A binder for this winged helix-turn-helix transcriptional regulator from Eubacteriales faces a site of mixed chemistry. Methionines, phenylalanines and branched aliphatic residues lie among lysines and other polar groups. The problem is to cover the nonpolar surface without taking water from charged groups and giving them nothing in return.

Target sequence: MDEDLRNRFVQTMLRFKKMGIVFPPELDIRMGELMVMKAIEGAAPSEGNDVFVSDIHSYHFMTKPAISQILNGLEEKKYVRRKIDKADRRKIAVTLTPKGKDILAQTKEFADDMIGTVISRFGEDNTRQLIELFTQLTDVSEEVKQEFLNQDNKGGNALD

Starting minibinder, 70 residues: DDDDDDEDFAEFLRVVFENPAIGMLFYIAMKAIDEEGIDDPEERREIEKKITKRLLSFSRFLEALAEVFQ

Computed backbone of the complex, before any changes:
């Protein structure tokens, strides 16, 4: 086994895992928070400051416990406002505050510029090849994982 | 089922907080969808589900690598 190749591969993948956009402190936002705020923006019918989402179905994922923790942080930062629907306490109306809309716009502009610069300097052809190779690597990894599981379950040991 | 899709997306958001690169890839993909002008809500939702599933699979691969070297 070539341990140098294995160690370099793992170290490279772990460095990639940490690659991302670190926003300036004055924006005070993380990538996961940005994704949630963009989802809120895209689903709101938009009435300026206050929006009730009457069709919670399009926001169904917003009521999951893990997402609720994200919303707690955003509300503490005053980027979003939550209201429990008076008629149905299981429904949550979520909207961006004016501060949240401003931060979201600045963050998207920063992210687009940084990512665009990275892709431009790395190269479009290199980026395409990287996507191809990551896709192949993911497929191989999943195939190998299934083979290991099937070794234990070859005789029907799976809970059939 | 719809509940399985919601649980996948909720887990995906947790992963994004731990893996900024995954969040960046998702952001890029969503922006490309916006730029292509895909406005049909059902078509957009299906594309988002596919992207989420692929990125979640990739994140699980990265976590497995990290565990091997812990």
């Amino acid at each position: 086994m070539d341990e140098d190749l294995r160690n370099r591969f793992v170290q490279t993948m772990l460095r990639f895992k940490k690659m991302g956009i670190v926003f300036p402190p004055e924006l005070d936002i993380r990538m996961g928070e940005l994704m949630v705020m963009k989802a809120i923006e895209g689903a709101a019918p938009s009435e300026g400051n206050d929006v009730f989402v009457s069709d919670i179905h399009s926001y169904h994922f917003m009521t999951k416990p893990a997402i609720s923790q994200i919303l707690n942080g955003l509300e503490e930062k005053k980027y979003v406002r939550r209201k429990i629907d008076k008629a149905d306490r299981r429904k949550i109306a979520v909207t961006l505050t004016p501060k949240g809309k401003d931060i979201l716009a600045q963050t998207k502009e920063f992210a687009d510029d940084m990512i665009g610069t990275v892709i431009s300097r790395f190269g479009e052809d290199n980026t395409r090849q990287l996507i191809e190779l990551f896709t192949q690597l993911t497929d191989v990894s999943e195939e190998v994982k299934q083979e290991f599981l099937n070794q234990d379950n070859k005789g029907g040991n799976a809970l059939d | 089922d719809d509940d399985d899709d919601d649980e996948d997306f909720a887990e995906f958001l947790r992963v994004v907080f731990e893996n900024p690169a995954i969040g960046m890839l998702f952001y890029i993909a969503m922006k490309a969808i916006d730029e292509e002008g895909i406005d049909d809500p059902e078509e957009r939702r299906e594309i988002e589900k596919k992207i989420t599933k692929r990125l979640l699979s990739f994140s699980r691969f990265l976590e497995a690598l990290a565990e091997v070297f812990q």

Every effect reported here rests on a computed assessment of a predicted interface, so neither structures nor outcomes are measured. Mutations are always in the binder, and each design is built on and compared with the working design, the best obtained up to that point.

With D6I and A21G, the binder is predicted to grip the target better. The starting design cannot be placed reliably, whereas now I6 rests against target H57 and F61, and the backbone of G21 hydrogen-bonds to that of target K17 and M19. A new hydrophobic contact and a closer backbone approach are both plausible causes. Both mutations are kept.

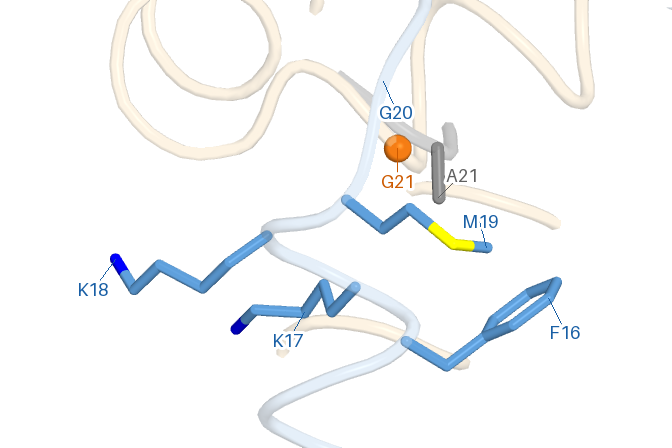
A21G beside target F16 to G20, with the old side chain in gray, the new in orange and target residues in blue. Throughout, dashed lines are the polar contacts of just the one model drawn; the discussion ignores those that don't recur across predictions.

When P20E and M24F are introduced, predicted binding declines. In the working design P20 meets target K18, and M24 lies along the target loop from M19 to I21, but the variant has no dependable placement. The loop may prefer flexible methionine to a rigid ring, although losing proline could matter as much.

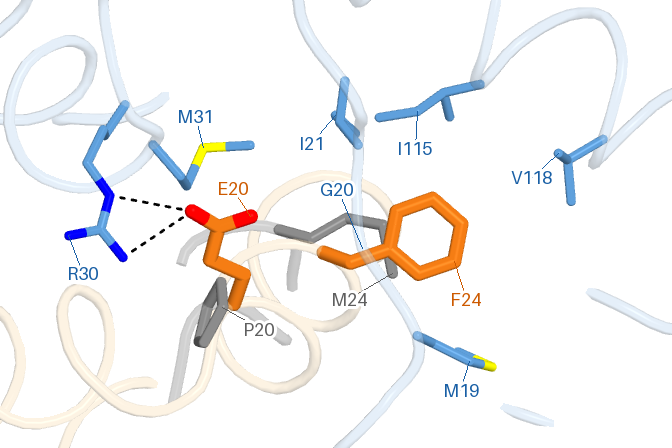
M24F and P20E with target M19, G20, I21, M31 and I115.

The expected effect of I6Y, N19Q, F26Y and F61S on affinity is detrimental. Beforehand, I6 touches target H57 and F61, N19 target K17 and K18, F26 target M35, and the binder's own F61 target S141. The binding mode becomes uncertain, and no single mutation can be blamed.

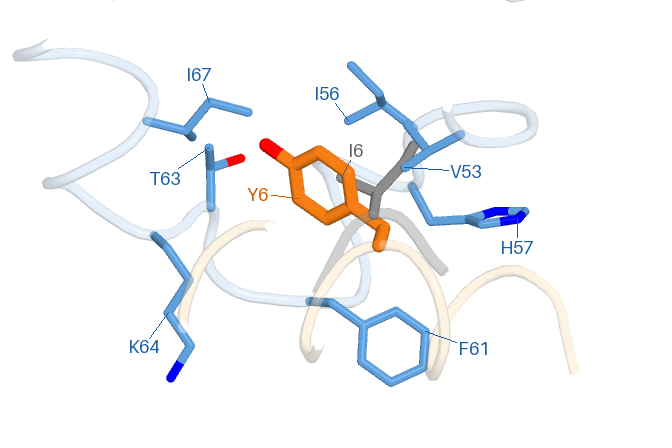
I6Y among target I56, H57, F61 and K64.

With F12L and A66V introduced, the computed affinity rises. Position 12 still meets target M35, and position 66 target L14. The first helix appears to resettle, as I6, F9 and L13 gain contact with target H60, M35 and G32, respectively, while F17 leaves target G32 and I70. The smaller leucine may permit this, though valine also offers more nonpolar surface than alanine. The pair is carried forward.

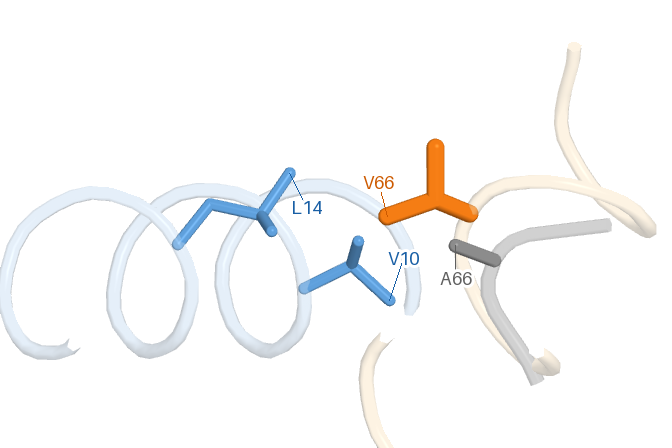
A66V beside target V10 and L14.

Carrying A10W, the binder underperforms the working design in predicted binding. A10 sits against target K64 and I67, and with tryptophan there the complex is no longer modelled reliably. The indole is probably too large for the space.

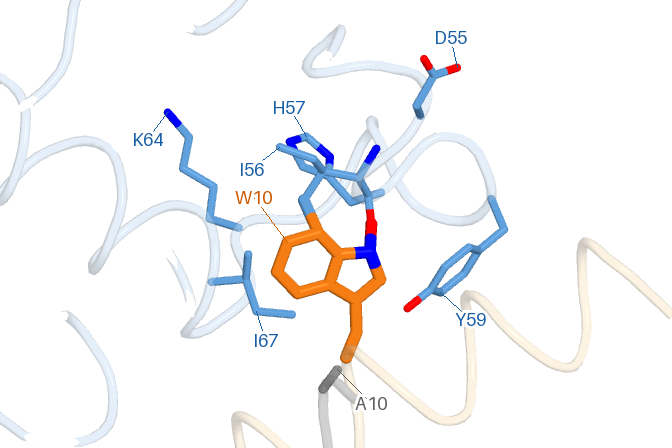
A10W with target I56, H57, K64 and I67.

Swapping in E63D and V66F leaves predicted binding about level. D63 preserves the salt bridge to target K17, F66 reaches target V10 as well as L14, and binder S59 gains a hydrogen bond to the same lysine. The added contacts bring no evident advantage, and neither mutation is kept.

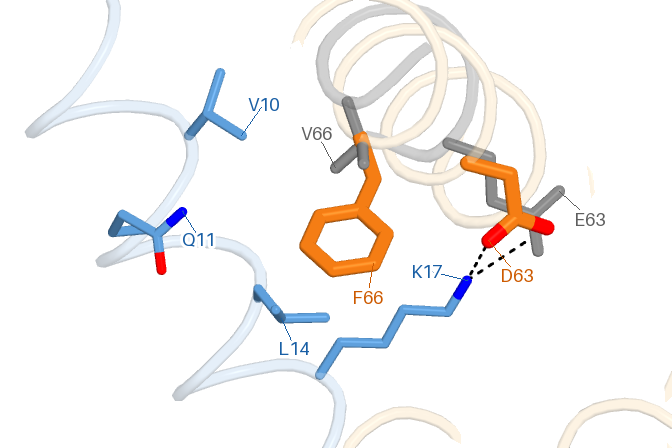
V66F and E63D with target V10, L14 and K17.

With V16Y and L25K, the modelled grip on the target is far worse. V16 ordinarily lies against target M31 and M35, and L25 against target F16, but the variant finds no convincing position. Crowding the methionines and bringing a charge against the phenylalanine could each be costly.

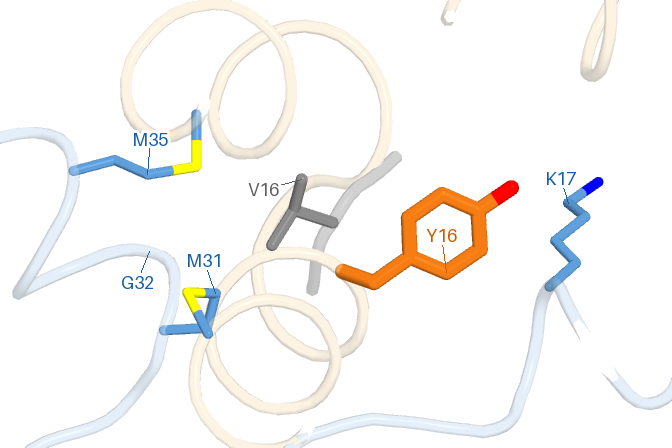
V16Y, laid onto the earlier design's pose, with target M31, G32 and M35.

When A10L is introduced, computed binding declines. Leucine still touches target K64 and I67, yet binder R14 leaves target A66, E18 loses a backbone hydrogen bond to target K18, and E63 its salt bridge to target K17. Together with the tryptophan result, this suggests that bulk at position 10 disturbs the seating of the binder.

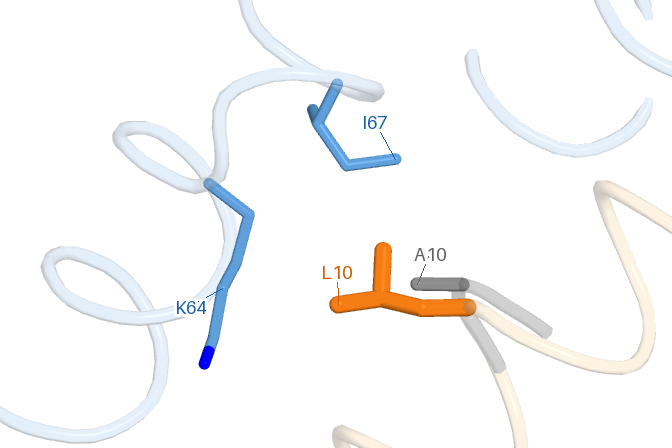
A10L beside target K64 and I67.

The predicted effect of G21S on affinity is beneficial. Serine retains the backbone pairing with target K17 and M19, nestles against target F16 and K17, and hydrogen-bonds to the backbone of both. Binder L65 also gains target M13. The same contacts of R14, E18 and E63 that vanish with A10L are lost here, so the hydroxyl's new bonds appear to outweigh them. S21 joins the working design.

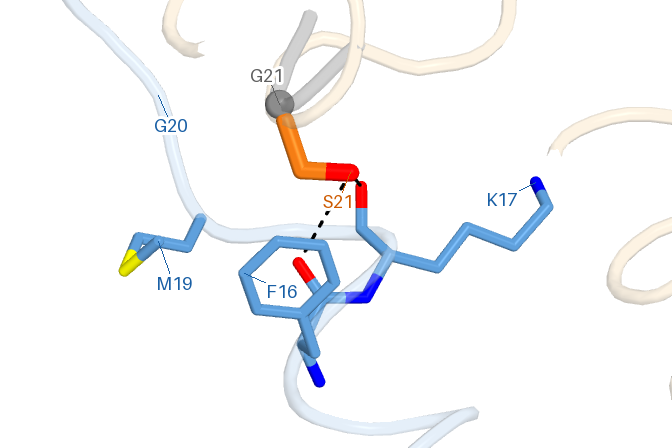
G21S with target F16, K17, M19 and G20.

With S21N and Y27A introduced, the expected affinity falls. Asparagine stays against target F16 and K17 but keeps only the backbone bond to M19. Y27 covers target L34, A111, D112 and I115 and hydrogen-bonds to D112 and the K108 backbone, whereas alanine merely grazes target I21, M31 and I115. Either loss could explain the decline, which renewed contacts from E63 and V66 do not offset.

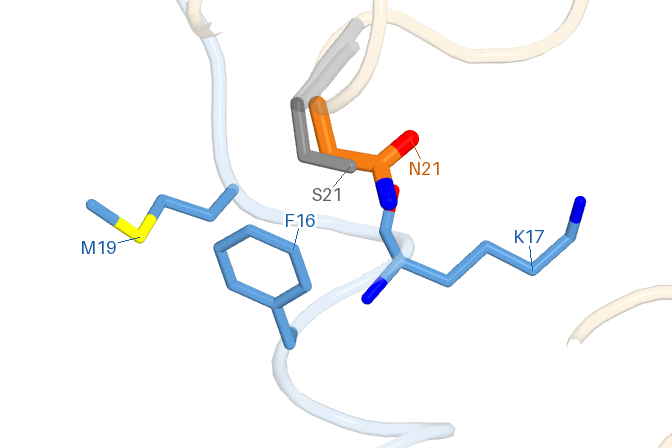
S21N with target F16, K17 and M19.

The binder carrying R14E, F26Y and V66E is predicted to outperform the working design. Position 14 goes from no lasting contact to brushing target A66, position 26 stays on target M35, and F58 leaves target T138. The clearest change is at position 66, where simple packing against target K17 becomes a salt bridge. That pairing is a plausible contributor, though it is not tested alone. All three mutations are retained.

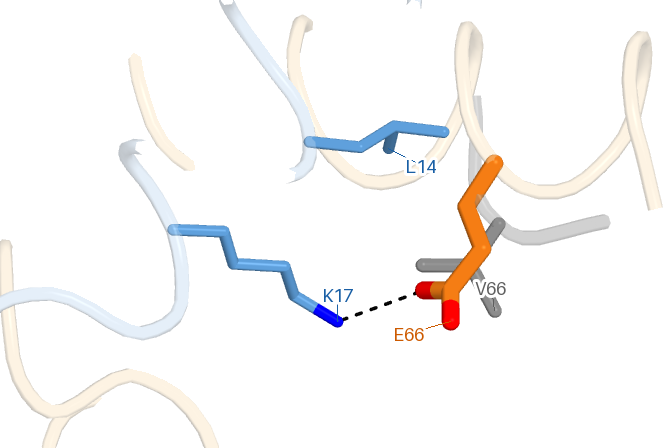
V66E beside target L14 and K17.

Swapping in D3E and E63D yields a design expected to bind much like the working design. Position 3 skims target H57 and H60 before, and only H57 after. D63 forms a salt bridge to target K17 that E63 lacks, and L65 reaches target V10. The bridge may add little because E66 already engages that lysine. The pair is set aside.

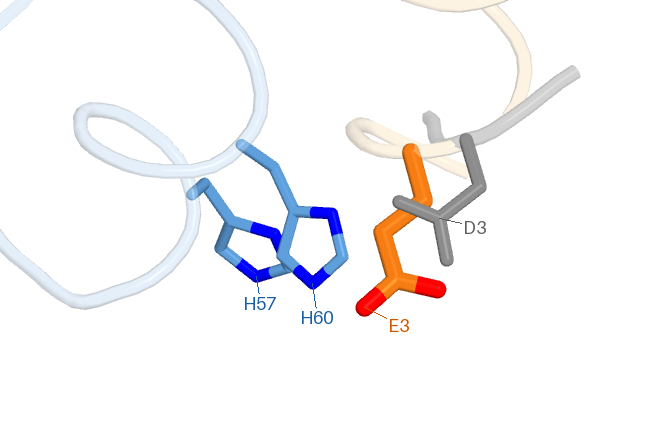
D3E near target H57 and H60.

With Y26I, R54Y and F58M, the binder is computed to grip the target far worse. I26 keeps contact with target M35, and Y54 only brushes target T138, where arginine has no steady partner. Position 58 abandons target M13 and F16 for F134, while D2 loses its hold on target H57. Removing aromatic cover from M13 and F16 may contribute, but the mutations cannot be separated.

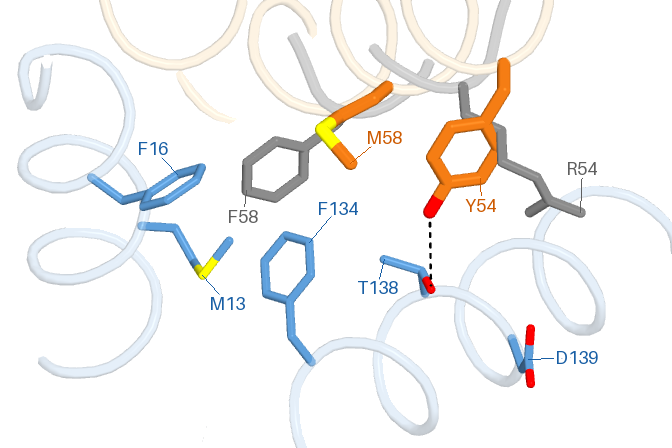
F58M and R54Y with target M13, F16, F134 and T138.

When D3E and A32T are introduced, predicted binding holds steady. E3 again only skims target H57, and neither alanine nor threonine at position 32 engages the target consistently. The working design is unchanged.

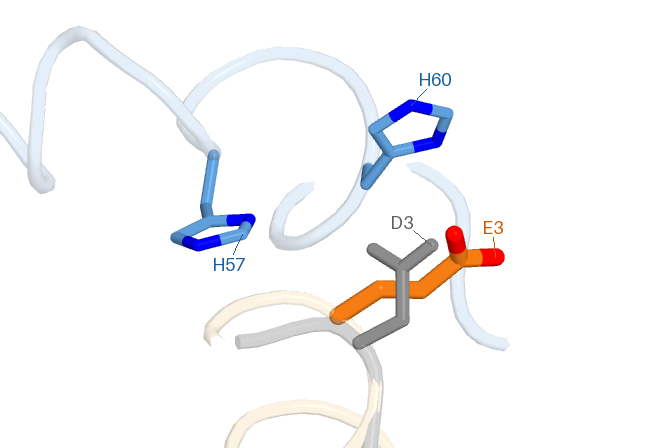
D3E with target H57 and H60.

No appreciable effect on affinity is expected from K49R, S57V, F58L and E66S. Position 49 remains free of the target, and V57 just reaches target E142. L58 retains only a trace of the packing on target F16, and S66 gives up the salt bridge to target K17. Elsewhere, E18 gains a backbone hydrogen bond to that lysine and Y27 leaves target I21. The contacts do not readily explain this tolerance, which suggests that neither F58 nor E66 is indispensable. None of the four is kept.

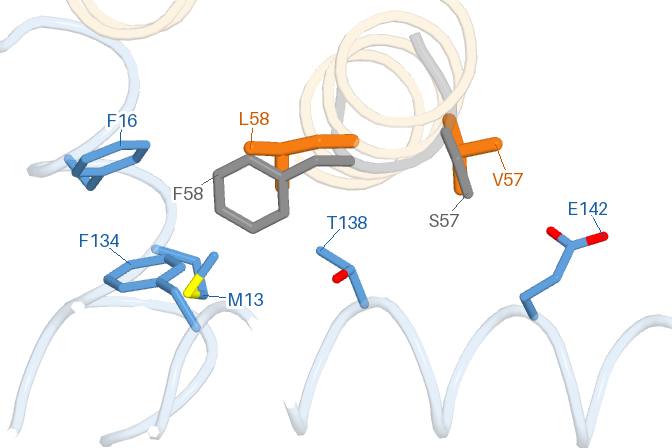
F58L and S57V with target M13, F16 and E142.

With D2E, F9M, V16S and Y27W introduced, the modelled affinity falls sharply. Position 2 releases target H57, position 9 loses target M35, F61 and I67, and position 16 keeps target M35 but loses M31. W27 still hydrogen-bonds to target D112, though no longer to the K108 backbone. Binder I6 also leaves target F61 and K64. Despite new contacts from L13 and F17, erosion of the first helix's nonpolar face is a likely cause.

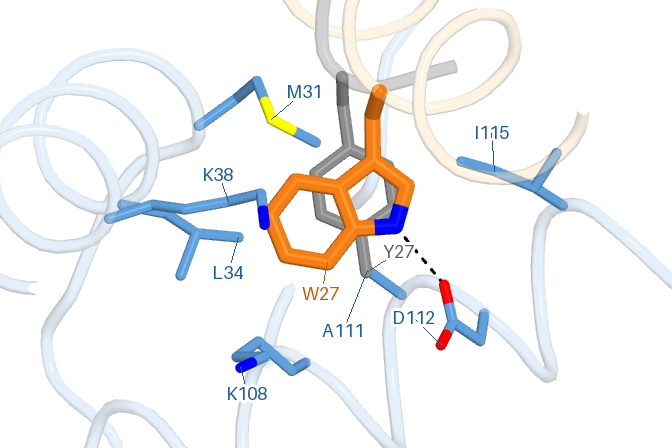
Y27W among target L34, K38, K108, D112 and I115.

Carrying D3E, D8L, S59G and E63D, the binder surpasses the working design in predicted binding. E3 now settles against target H60 and D63 pairs with target K17, while positions 8 and 59 have no stable contact before or after. E18 and E66 add contacts with target K17, and L65 with target V10, although D2 leaves target H57 and Y27 target I21. Since D3E and E63D together are neutral, the gain seems to require D8L, S59G or both, perhaps acting through the binder's own conformation. All four are adopted.

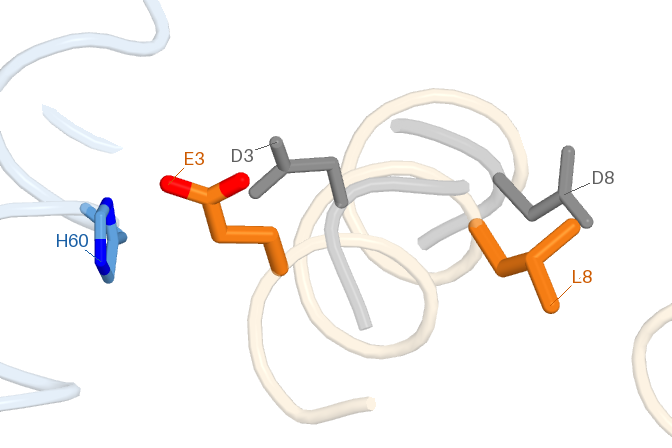
D3E and D8L with target H60.

Swapping in F9G and N19H produces a far weaker predicted binder. F9 spans target M35, V36, A39 and F61, whereas glycine offers only a backbone hydrogen bond to F61. The binder shifts, drawing E3 off target H60 and bringing F17 onto target G32 and I70. Because H19 preserves the contacts with target K17, the missing ring is the likelier cause.

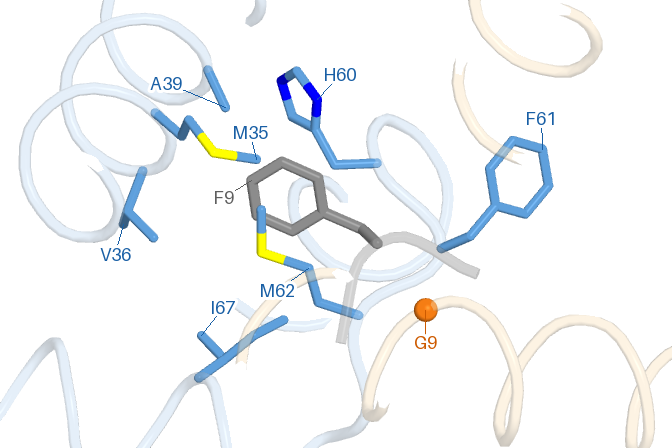
F9G among target M35, V36, A39 and F61.

With E36K and V68N, the predicted grip is about the same. Neither position has a lasting target partner before or after, which probably explains the indifference, although I6 gains contact with target H57. Neither mutation is retained.

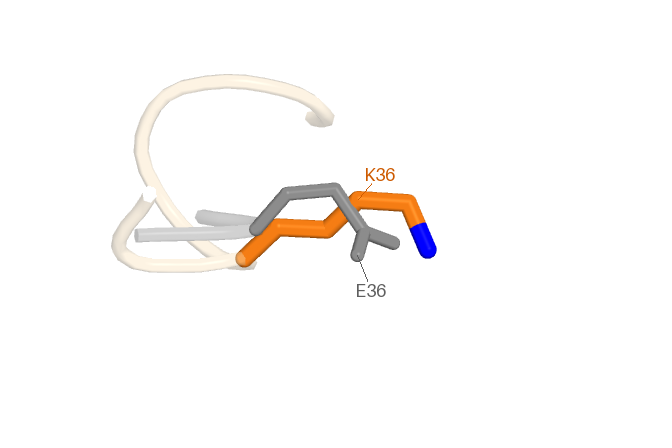
E36K, with no target residue close enough to be drawn.

The best design overall, predicted to bind far better than the start and with a confidently modelled interface, carries D3E, D6I, D8L, F12L, R14E, A21S, F26Y, S59G, E63D and A66E.

Final sequence: DDEDDIELFAELLEVVFENPSIGMLYYIAMKAIDEEGIDDPEERREIEKKITKRLLSFGRFLDALEEVFQ

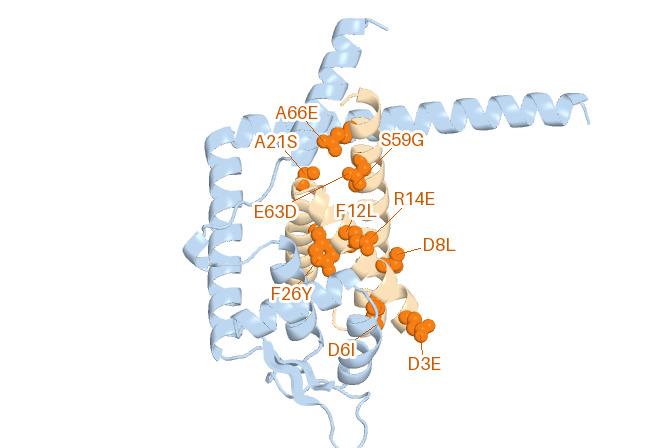
The final complex, with the target in pale blue, the binder in pale orange and side chains that differ from the start as orange spheres.

The predictions favor a nonpolar face on the binder's first helix: isoleucine at 6 against target I56, H60 and F61, phenylalanine at 9, and aliphatic residues at 12, 13 and 16 around target M35. Position 10 is best kept small. On the second helix, serine at 21 is the only gain traced to a single mutation, apparently because its hydroxyl reaches the backbone of target F16 and K17. M24 follows the adjacent target loop, L25 covers target F16, and Y27 combines ring packing with hydrogen bonds to target K108 and D112. The third helix offers hydrophobic residues at 58, 62, 65 and 69 to target V10, M13, L14 and F16, with acids at 63 and 66 beside target K17, although an added salt bridge does not reliably improve predicted affinity.

The models disfavor bulk at position 10. With less certainty, since these mutations come in groups, they also disfavor removing the rings at 9 and 27, replacing V16 with a large or polar residue, and placing a charge at 25.